# Minibinder mutations against a MarR family regulator

The target was a MarR family DNA-binding transcriptional regulator from Paucidesulfovibrio.

Target sequence: MPKLDSQRAQSLGYRIARLFRAAAKNGDRLFARHPVKHSQIPLFMEVIHQPGRSQMQLAQVLHLDKAAVARKLFALEKADFISRRYDPQCRRDKLVYPTEQADKLLPQTLDLLETFNELLFQGFSPEERQNALQVVDRLIVNLERALDEEES

Starting binder: MDEFERHIFSMIRATKNPGHKRALRGTLRAYRRAKRRGELTDKIQAQLLEMAYMKQAAYLAYDYYNSDDDD

Structure prediction before any mutation:
Amino acid sequence: MPKLDSQRAQSLGYRIARLFRAAAKNGDRLFARHPVKHSQIPLFMEVIHQPGRSQMQLAQVLHLDKAAVARKLFALEKADFISRRYDPQCRRDKLVYPTEQADKLLPQTLDLLETFNELLFQGFSPEERQNALQVVDRLIVNLERALDEEES
Amino acid sequence: MDEFERHIFSMIRATKNPGHKRALRGTLRAYRRAKRRGELTDKIQAQLLEMAYMKQAAYLAYDYYNSDDDD
Repeated sequence: MPKLDSQRAQSLGYRIARLFRAAAKNGDRLFARHPVKHSQIPLFMEVIHQPGRSQMQLAQVLHLDKAAVARKLFALEKADFISRRYDPQCRRDKLVYPTEQADKLLPQTLDLLETFNELLFQGFSPEERQNALQVVDRLIVNLERALDEEES
Repeated sequence: MDEFERHIFSMIRATKNPGHKRALRGTLRAYRRAKRRGELTDKIQAQLLEMAYMKQAAYLAYDYYNSDDDD
């Protein structure tokens, strides 16, 4: 396997896949006893920080399937972390709001996210952490710029 | 079956996502076609491997955030 190993060692895709898998497993472990699953955190946080969006708007903003958002919202509503109510001006859309229980859960949620970040950057100096973030940001900017140029 | 093919098959066995399996089988077909035609180079093999890994990353994220199953 020497050639395949060498090619794998040069692959950004291999690193991204491994990083995501490890991040998902660590997130699931840290959130194992938390009422909101780690996979639900992007939706949970979006509802708290930007309340009053419809299910469609949430799916669009988060780049998630509409069906998946529906199931996650149902689970969060059943657990009393969100509520949905019709806009009196537009009966077609239910708007999503956090509950008092979600607000009470937020400090614990933020603590778990901080613990995750501490694991991720364990052994990094503050300068190394900033450099790593900057390198990733540069990769992102390059790809986003290429997409914008192709679309125009 | 050579080393690259065994690796791709291991990736196919590792995923439960049918779309991911189909994408990996496409990678395998492209590899075998290049090999059969005498067109396989180290560069082409590296490109196919990179594509397979980038797709794996995408399907891991998709499955994590969009799946019905909490397997």

All structures and effects were computed rather than measured, with each effect derived by comparing predicted interfaces.

## Mutant 1: E3A, M54K, D70N

In the binder, Glu3 (helix 1) rested against target Met1 and Leu4, Met54 (helix 3) against target Gly13 and Ile16, and Asp70 (tail) grazed target Lys37. Our calculations indicated that the mutations disfavored complex formation. Ala3 and Lys54 made only glancing contacts and Asn70 no lasting one, so lost packing was the likely cost.

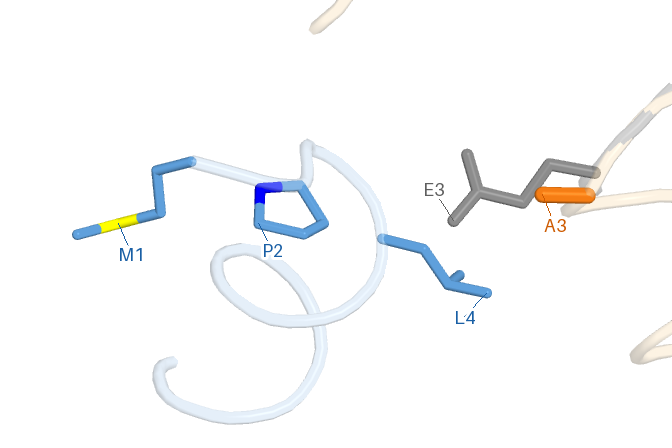
E3A near target Met1, Pro2 and Leu4, with the old side chain gray, the new one orange and target residues blue. Throughout, dashed lines are the polar contacts of just the one model drawn; the text counts only contacts that most of the models share.

## Mutant 2: E3Y, Q56D

Besides Glu3, this mutant replaced binder Gln56, which lay against target Ala17. Following these mutations, predicted binding was impaired. Tyr3 kept target Met1 but lost Leu4, while Asp56 traded Ala17 for a salt bridge to target Arg21, apparently too little compensation.

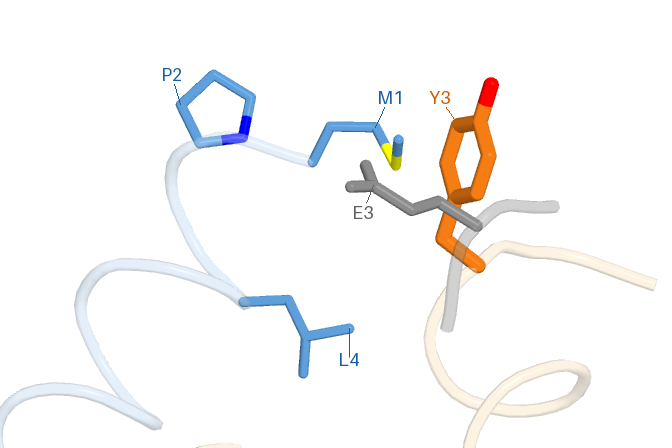
E3Y beside target Met1, Pro2 and Leu4.

## Mutant 3: F4I, E50N

Binder Phe4 brushed target Leu4, and Glu50, in helix 3, hydrogen-bonded to target Ser11 and the Gly13 backbone. Were the binder to take on both mutations, predicted binding would hardly change. Ile4 packed against target Leu4 and Gln7, and Asn50 added a bond to the target Leu12 backbone, but packing lost elsewhere may have offset this. The starting design remained the baseline.

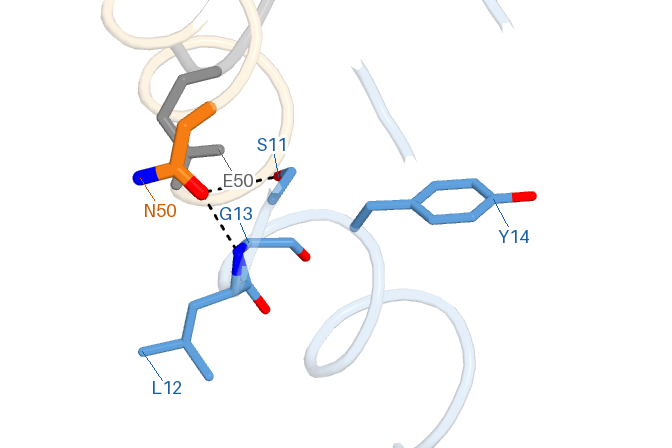
E50N with target Ser11, Leu12, Gly13 and Tyr14.

## Mutant 4: L49W, E50R

Binder Leu49, next to Glu50 and its hydrogen bonds, contacted target Leu4 and Gln7. Scoring placed the modelled mutant below the baseline. Trp49 retained only Leu4, Arg50 found no stable partner, and nearby bonds to target Gln7 disappeared. The larger side chains probably crowded this stretch.

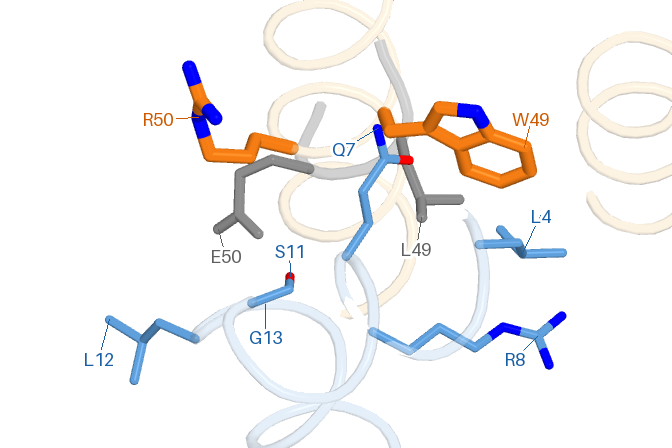
L49W and E50R facing target Leu4, Gln7, Arg8, Ser11, Leu12 and Gly13.

## Mutant 5: Q45E, L60K

In binder helix 3, Gln45 hydrogen-bonded to target Gln7, and Leu60 covered target Ala17, Phe20 and Arg21. The binder with both mutations was a weaker predicted hit than the baseline. Glu45 left Gln7 for a salt bridge with target Lys3, and Lys60 held only Phe20. Lysine plausibly suited a greasy patch bordered by arginine poorly.

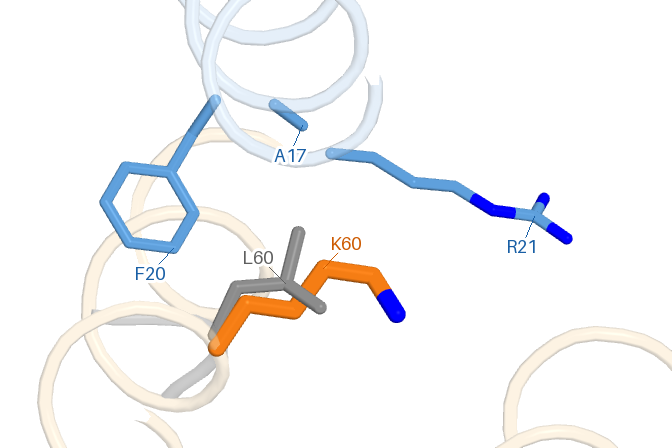
L60K near target Ala17, Phe20 and Arg21.

## Mutant 6: Y62H, Y64R

Late in helix 3, binder Tyr62 hydrogen-bonded to target Asp65. Binder Tyr64 sat among target Phe20, Ala24, Asp28, His38 and Ser39, hydrogen-bonding to Asp28 and His38. Swapping in the pair left a weaker predicted binder. His62 scarcely reached Asp65. Arg64 formed a salt bridge with Asp28 and still bonded to His38, but no longer packed against either, perhaps for want of a ring.

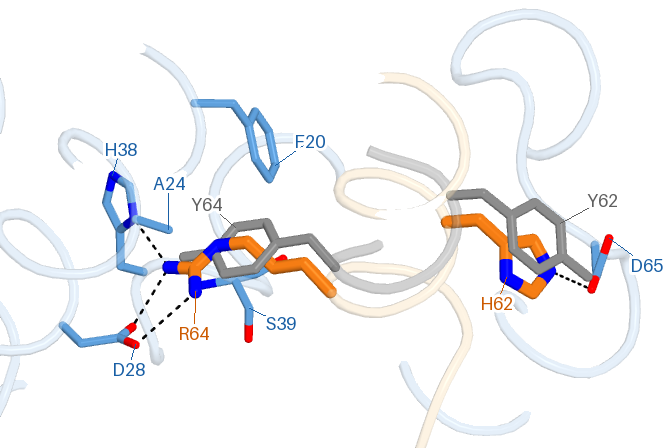
Y64R and Y62H with target Phe20, Ala24, Asp28, His38, Ser39 and Asp65.

## Mutant 7: T27I, E50Q

Binder Thr27, in helix 2, had no regular target partner, whereas Glu50 bonded to target Ser11 and Gly13. Our calculations indicated that the mutations strongly disfavored complex formation. Ile27 stayed off the interface, and Gln50 merely skimmed the site. The missing hydrogen bonds probably mattered, though Ile27 could have affected the fold.

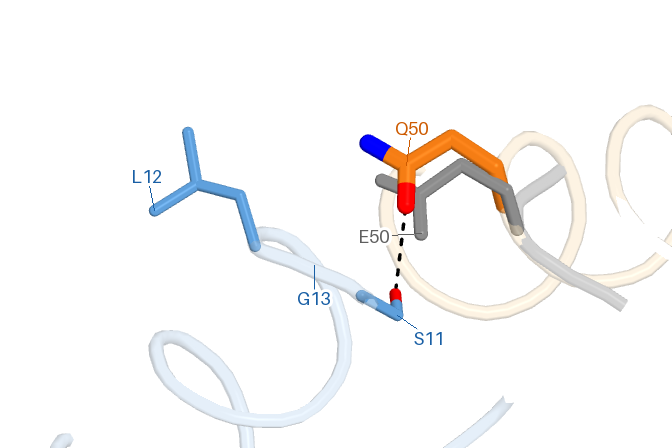
E50Q beside target Ser11, Leu12 and Gly13.

## Mutant 8: Y64N, D70Q

Binder Tyr64 spanned target Phe20, Asp28 and His38, while Asp70 only brushed target Lys37. Following the mutations, predicted binding was severely impaired. No reliable pose emerged, but asparagine was probably too short to cover tyrosine's site.

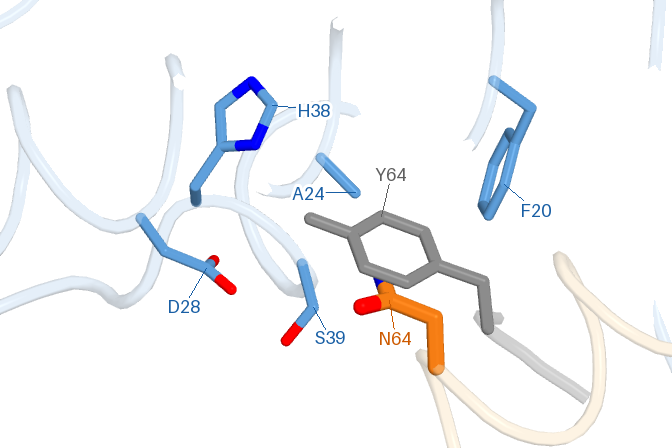
Y64N with target Phe20, Ala24, Asp28, His38 and Ser39.

## Mutant 9: E3Y, A46N, Y64H

Binder Ala46, which lay against target Gln7, changed along with Glu3 and Tyr64, at opposite ends of the interface. Were the binder to take on all three, a large loss of binding would be expected. The pose was uncertain. Histidine lacks tyrosine's reach, although the other mutations may have contributed.

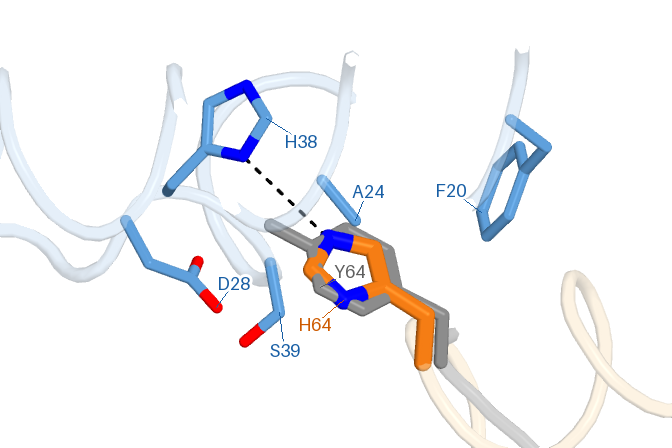
Y64H amid target Phe20, Ala24, Asp28, His38 and Ser39.

## Mutant 10: Y62N, N66K, D68Q

Binder Tyr62 and Asn66 hydrogen-bonded to target Asp65, Asn66 also touched target Ala68 and Arg71, and tail residue Asp68 formed a salt bridge with that arginine. Scoring put the modelled mutant below the baseline. Asn62 lost contact, Lys66 paired with Asp65, and Gln68 shifted to target Asp28, Lys37 and Ser39. The new arrangement seemingly did not repay the contacts surrendered.

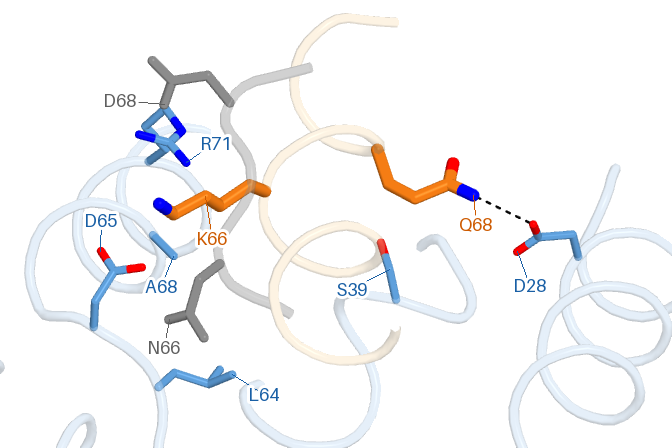
N66K and D68Q with target Asp28, Ser39, Leu64, Asp65, Ala68 and Arg71.

## Mutant 11: L49I, E50Y, Y64F

Binder Leu49 touched target Leu4 and Gln7, Glu50 bonded near target Ser11, and Tyr64 bonded to target Asp28 and His38. The binder with these mutations was a far weaker predicted hit, without a dependable pose. Phe64 lacked the hydrogen-bonding hydroxyl and Tyr50 added bulk; either could have been responsible.

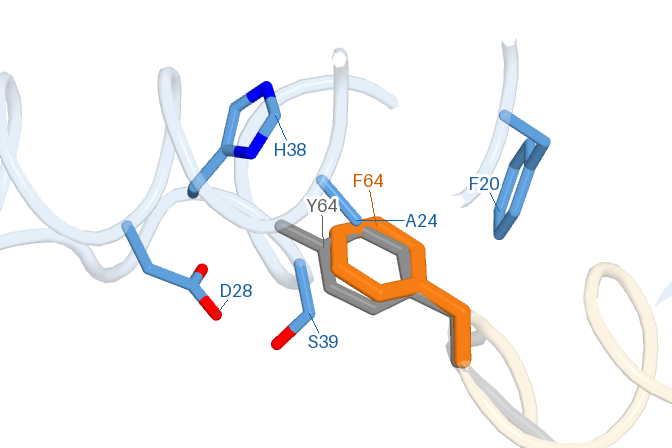
Y64F near target Phe20, Ala24, Asp28, His38 and Ser39.

## Mutant 12: M54F, A61E

In helix 3, binder Met54 contacted target Gly13 and Ile16, and Ala61 contacted target Phe20. Swapping in the pair gave a stronger predicted binder, which became the baseline. Phe54 extended the packing to target Leu12, while Glu61 still lay against Phe20. A broad ring plausibly covered the nonpolar surface around the glycine better.

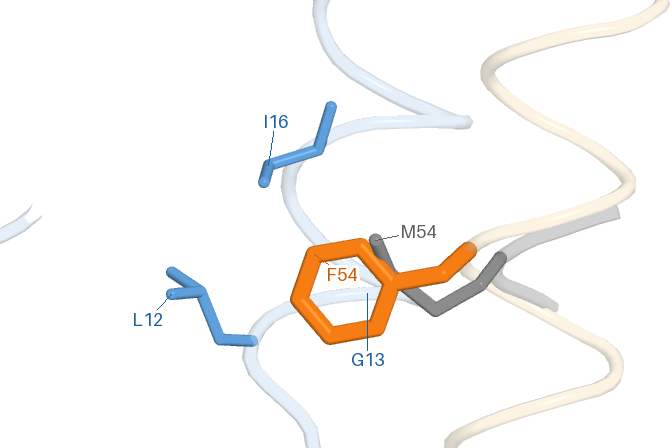
M54F against target Leu12, Gly13 and Ile16.

## Mutant 13: A46L, A57S, Y64K

Binder Ala46 faced target Gln7, Ala57 faced target Ile16 and Ala17, and Tyr64 occupied its site by target Phe20. Our calculations indicated that the mutations greatly disfavored complex formation. Without a trustworthy pose the cause was unclear, though added bulk at 46, polarity at 57 and the lost ring were all candidates.

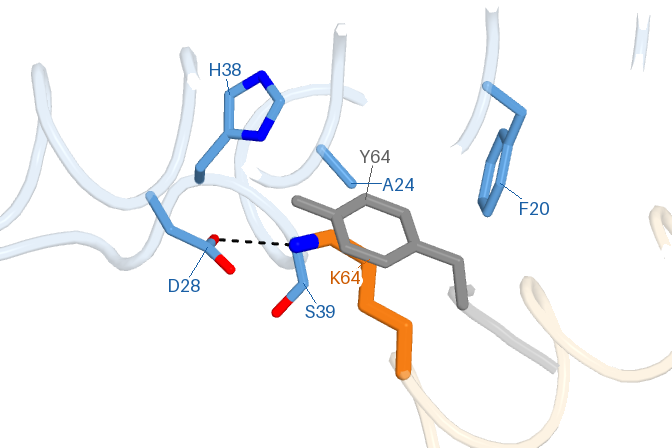
Y64K with target Phe20, Ala24, Asp28, His38 and Ser39.

## Mutant 14: R33E, E61A

Binder Arg33, in helix 2, had no lasting target contact, and Glu61 touched target Phe20. Following the mutations, predicted binding was essentially unchanged, and the baseline stayed. Glu33 remained off the interface, and Ala61 still met Phe20. Since reversing A61E cost nothing evident, M54F probably explained the gain in mutant 12, unless R33E masked a loss.

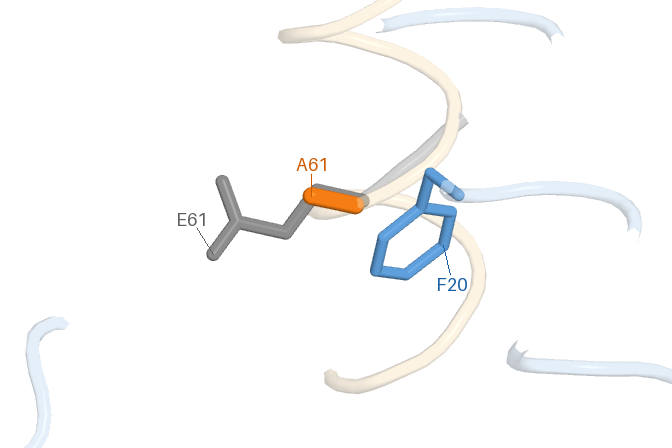
E61A beside target Phe20.

## Mutant 15: H20F, D68G

Binder His20, in helix 2, lay off the interface, while Asp68 formed a salt bridge with target Arg71. Were the binder to take on both mutations, predicted binding would improve, so both were carried forward. Binder Phe20 gained no steady contact and Gly68 only grazed Arg71, but binder Asp70 now packed against that arginine and hydrogen-bonded to target Gln40. Glycine's flexibility may have let the tail settle, although H20F could also have helped.

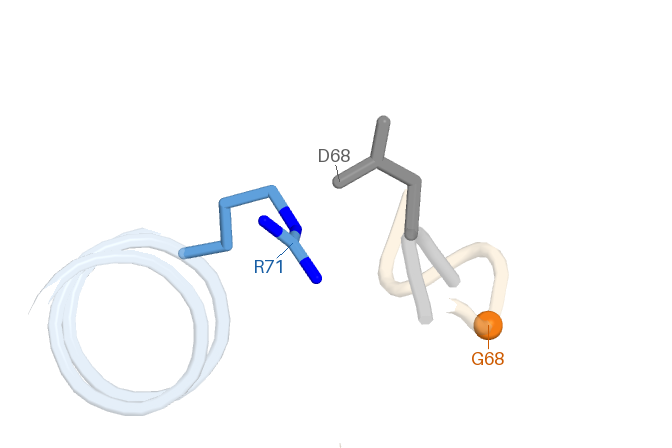
D68G near target Arg71.

## Mutant 16: A30E, E50N, Q56I

Binder Ala30, in helix 2, had no steady partner, and Gln56 touched target Ala17. Glu50 by now bonded to target Ser11 and the Leu12 and Gly13 backbone. Scoring placed the modelled mutant above the baseline, which it replaced. Asn50 preserved those bonds, Glu30 stayed clear, and Ile56 lightly touched target Ala17 and Arg21. Elsewhere, binder Glu3 engaged target Met1, and binder Leu49 reached target Arg8. The mutated residues' own contacts did not explain the gain.

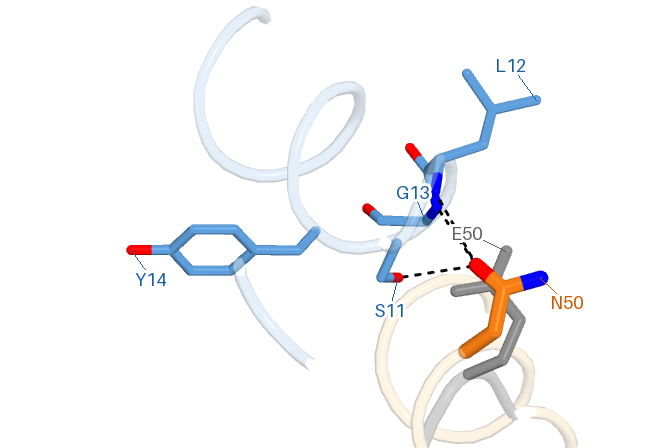
E50N alongside target Ser11, Leu12, Gly13 and Tyr14.

## Mutant 17: E3L, F4L

Binder Glu3 hydrogen-bonded to the target Met1 backbone and packed against target Met1 and Leu4; Phe4 brushed the same leucine. The binder with both mutations was a much weaker predicted hit. Its Leu3 kept only the target leucine, its Leu4 made faint contacts, and binder Asp42 and Gln45 lost their bonds to target Gln7. Removing a polar anchor may have loosened this whole end.

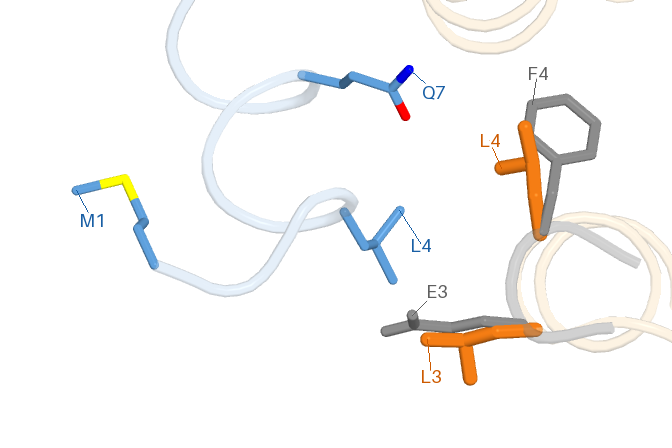
E3L and F4L with target Met1, Leu4 and Gln7.

## Mutant 18: D42E, A57R

In helix 3, binder Asp42 formed a salt bridge with target Lys3 and a backbone bond to target Gln7, while Ala57 nestled against target Ile16 and Ala17. Swapping in the pair left a far weaker predicted binder with no credible pose. Arginine was probably too large for alanine's space, though the longer acid was not tested alone.

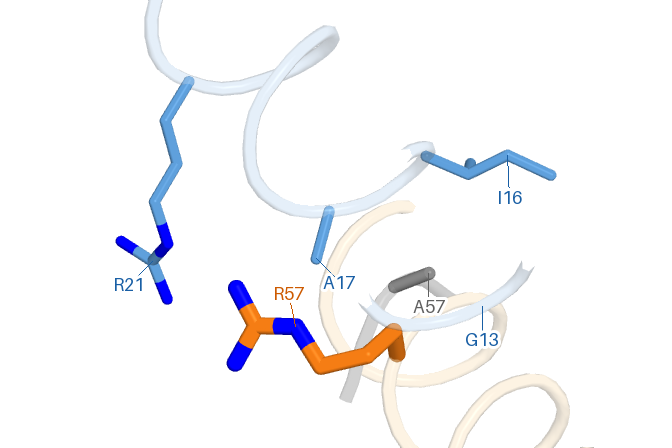
A57R near target Gly13, Ile16, Ala17 and Arg21.

## Mutant 19: Y53A, D69W, D70W

Binder Tyr53 lay across target Arg8, Gly13 and Tyr14. In the tail, Asp69 bonded through its backbone to target Lys37, and Asp70 bonded to target Gln40 and formed salt bridges with target Arg71 and Lys72. Our calculations indicated that the mutations heavily disfavored complex formation. The pose was unreliable, but losing both a central ring and the tail's charge pairing was a plausible cause.

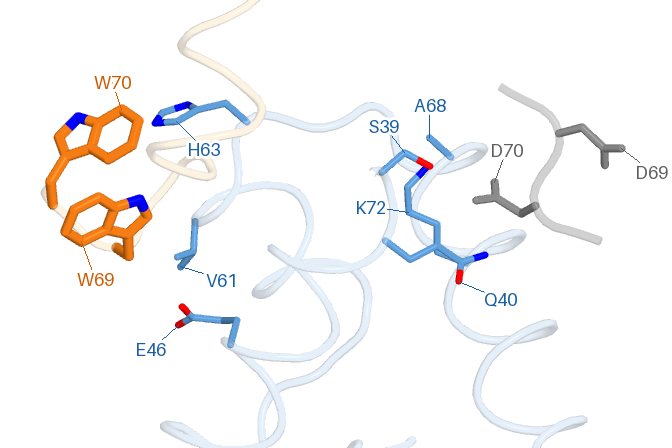
D70W and D69W laid onto the earlier design's pose, with target Ser39, Gln40, Glu46, Val61, His63, Ala68 and Lys72.

## What the predictions favored

Mutant 16 was the best design, carrying H20F, A30E, E50N, M54F, Q56I, A61E and D68G. It was predicted to bind far better than the start, with a confidently modelled interface.

Final binder: MDEFERHIFSMIRATKNPGFKRALRGTLREYRRAKRRGELTDKIQAQLLNMAYFKIAAYLEYDYYNSGDDD

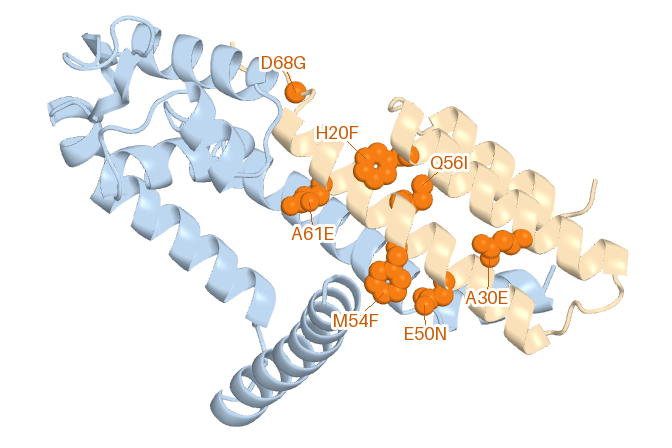
The final complex, with the target pale blue, the binder pale orange and side chains that differ from the start as orange spheres.

Binder helix 3 carried most of the interface. Along the target surface from Leu12 to Phe20, the predictions favored binder aromatics at 53 and 54, a small alanine at 57 and leucine at 60, while 61 accepted alanine or glutamate. They favored asparagine or glutamate at binder position 50 to bond with the target Ser11 region. Tyrosine at 64 supplied both a ring for target Phe20 and a hydroxyl for target Asp28 and His38; every mutant replacing it fared worse, though always with other mutations.

At one end, the favored designs kept binder Glu3, Asp42, Gln45 and Leu49 against the target's N-terminal residues. At the other, they kept binder Tyr62 and Asn66 by target Asp65, binder Tyr65 by target Phe20 and Leu64, and a flexible, acidic tail with Asp70 facing target Arg71 and Lys72. The predictions argued against bulk at binder positions 46, 49, 50 and 57, lysine at 54 or 60, and trading established packing or hydrogen bonds for a new salt bridge.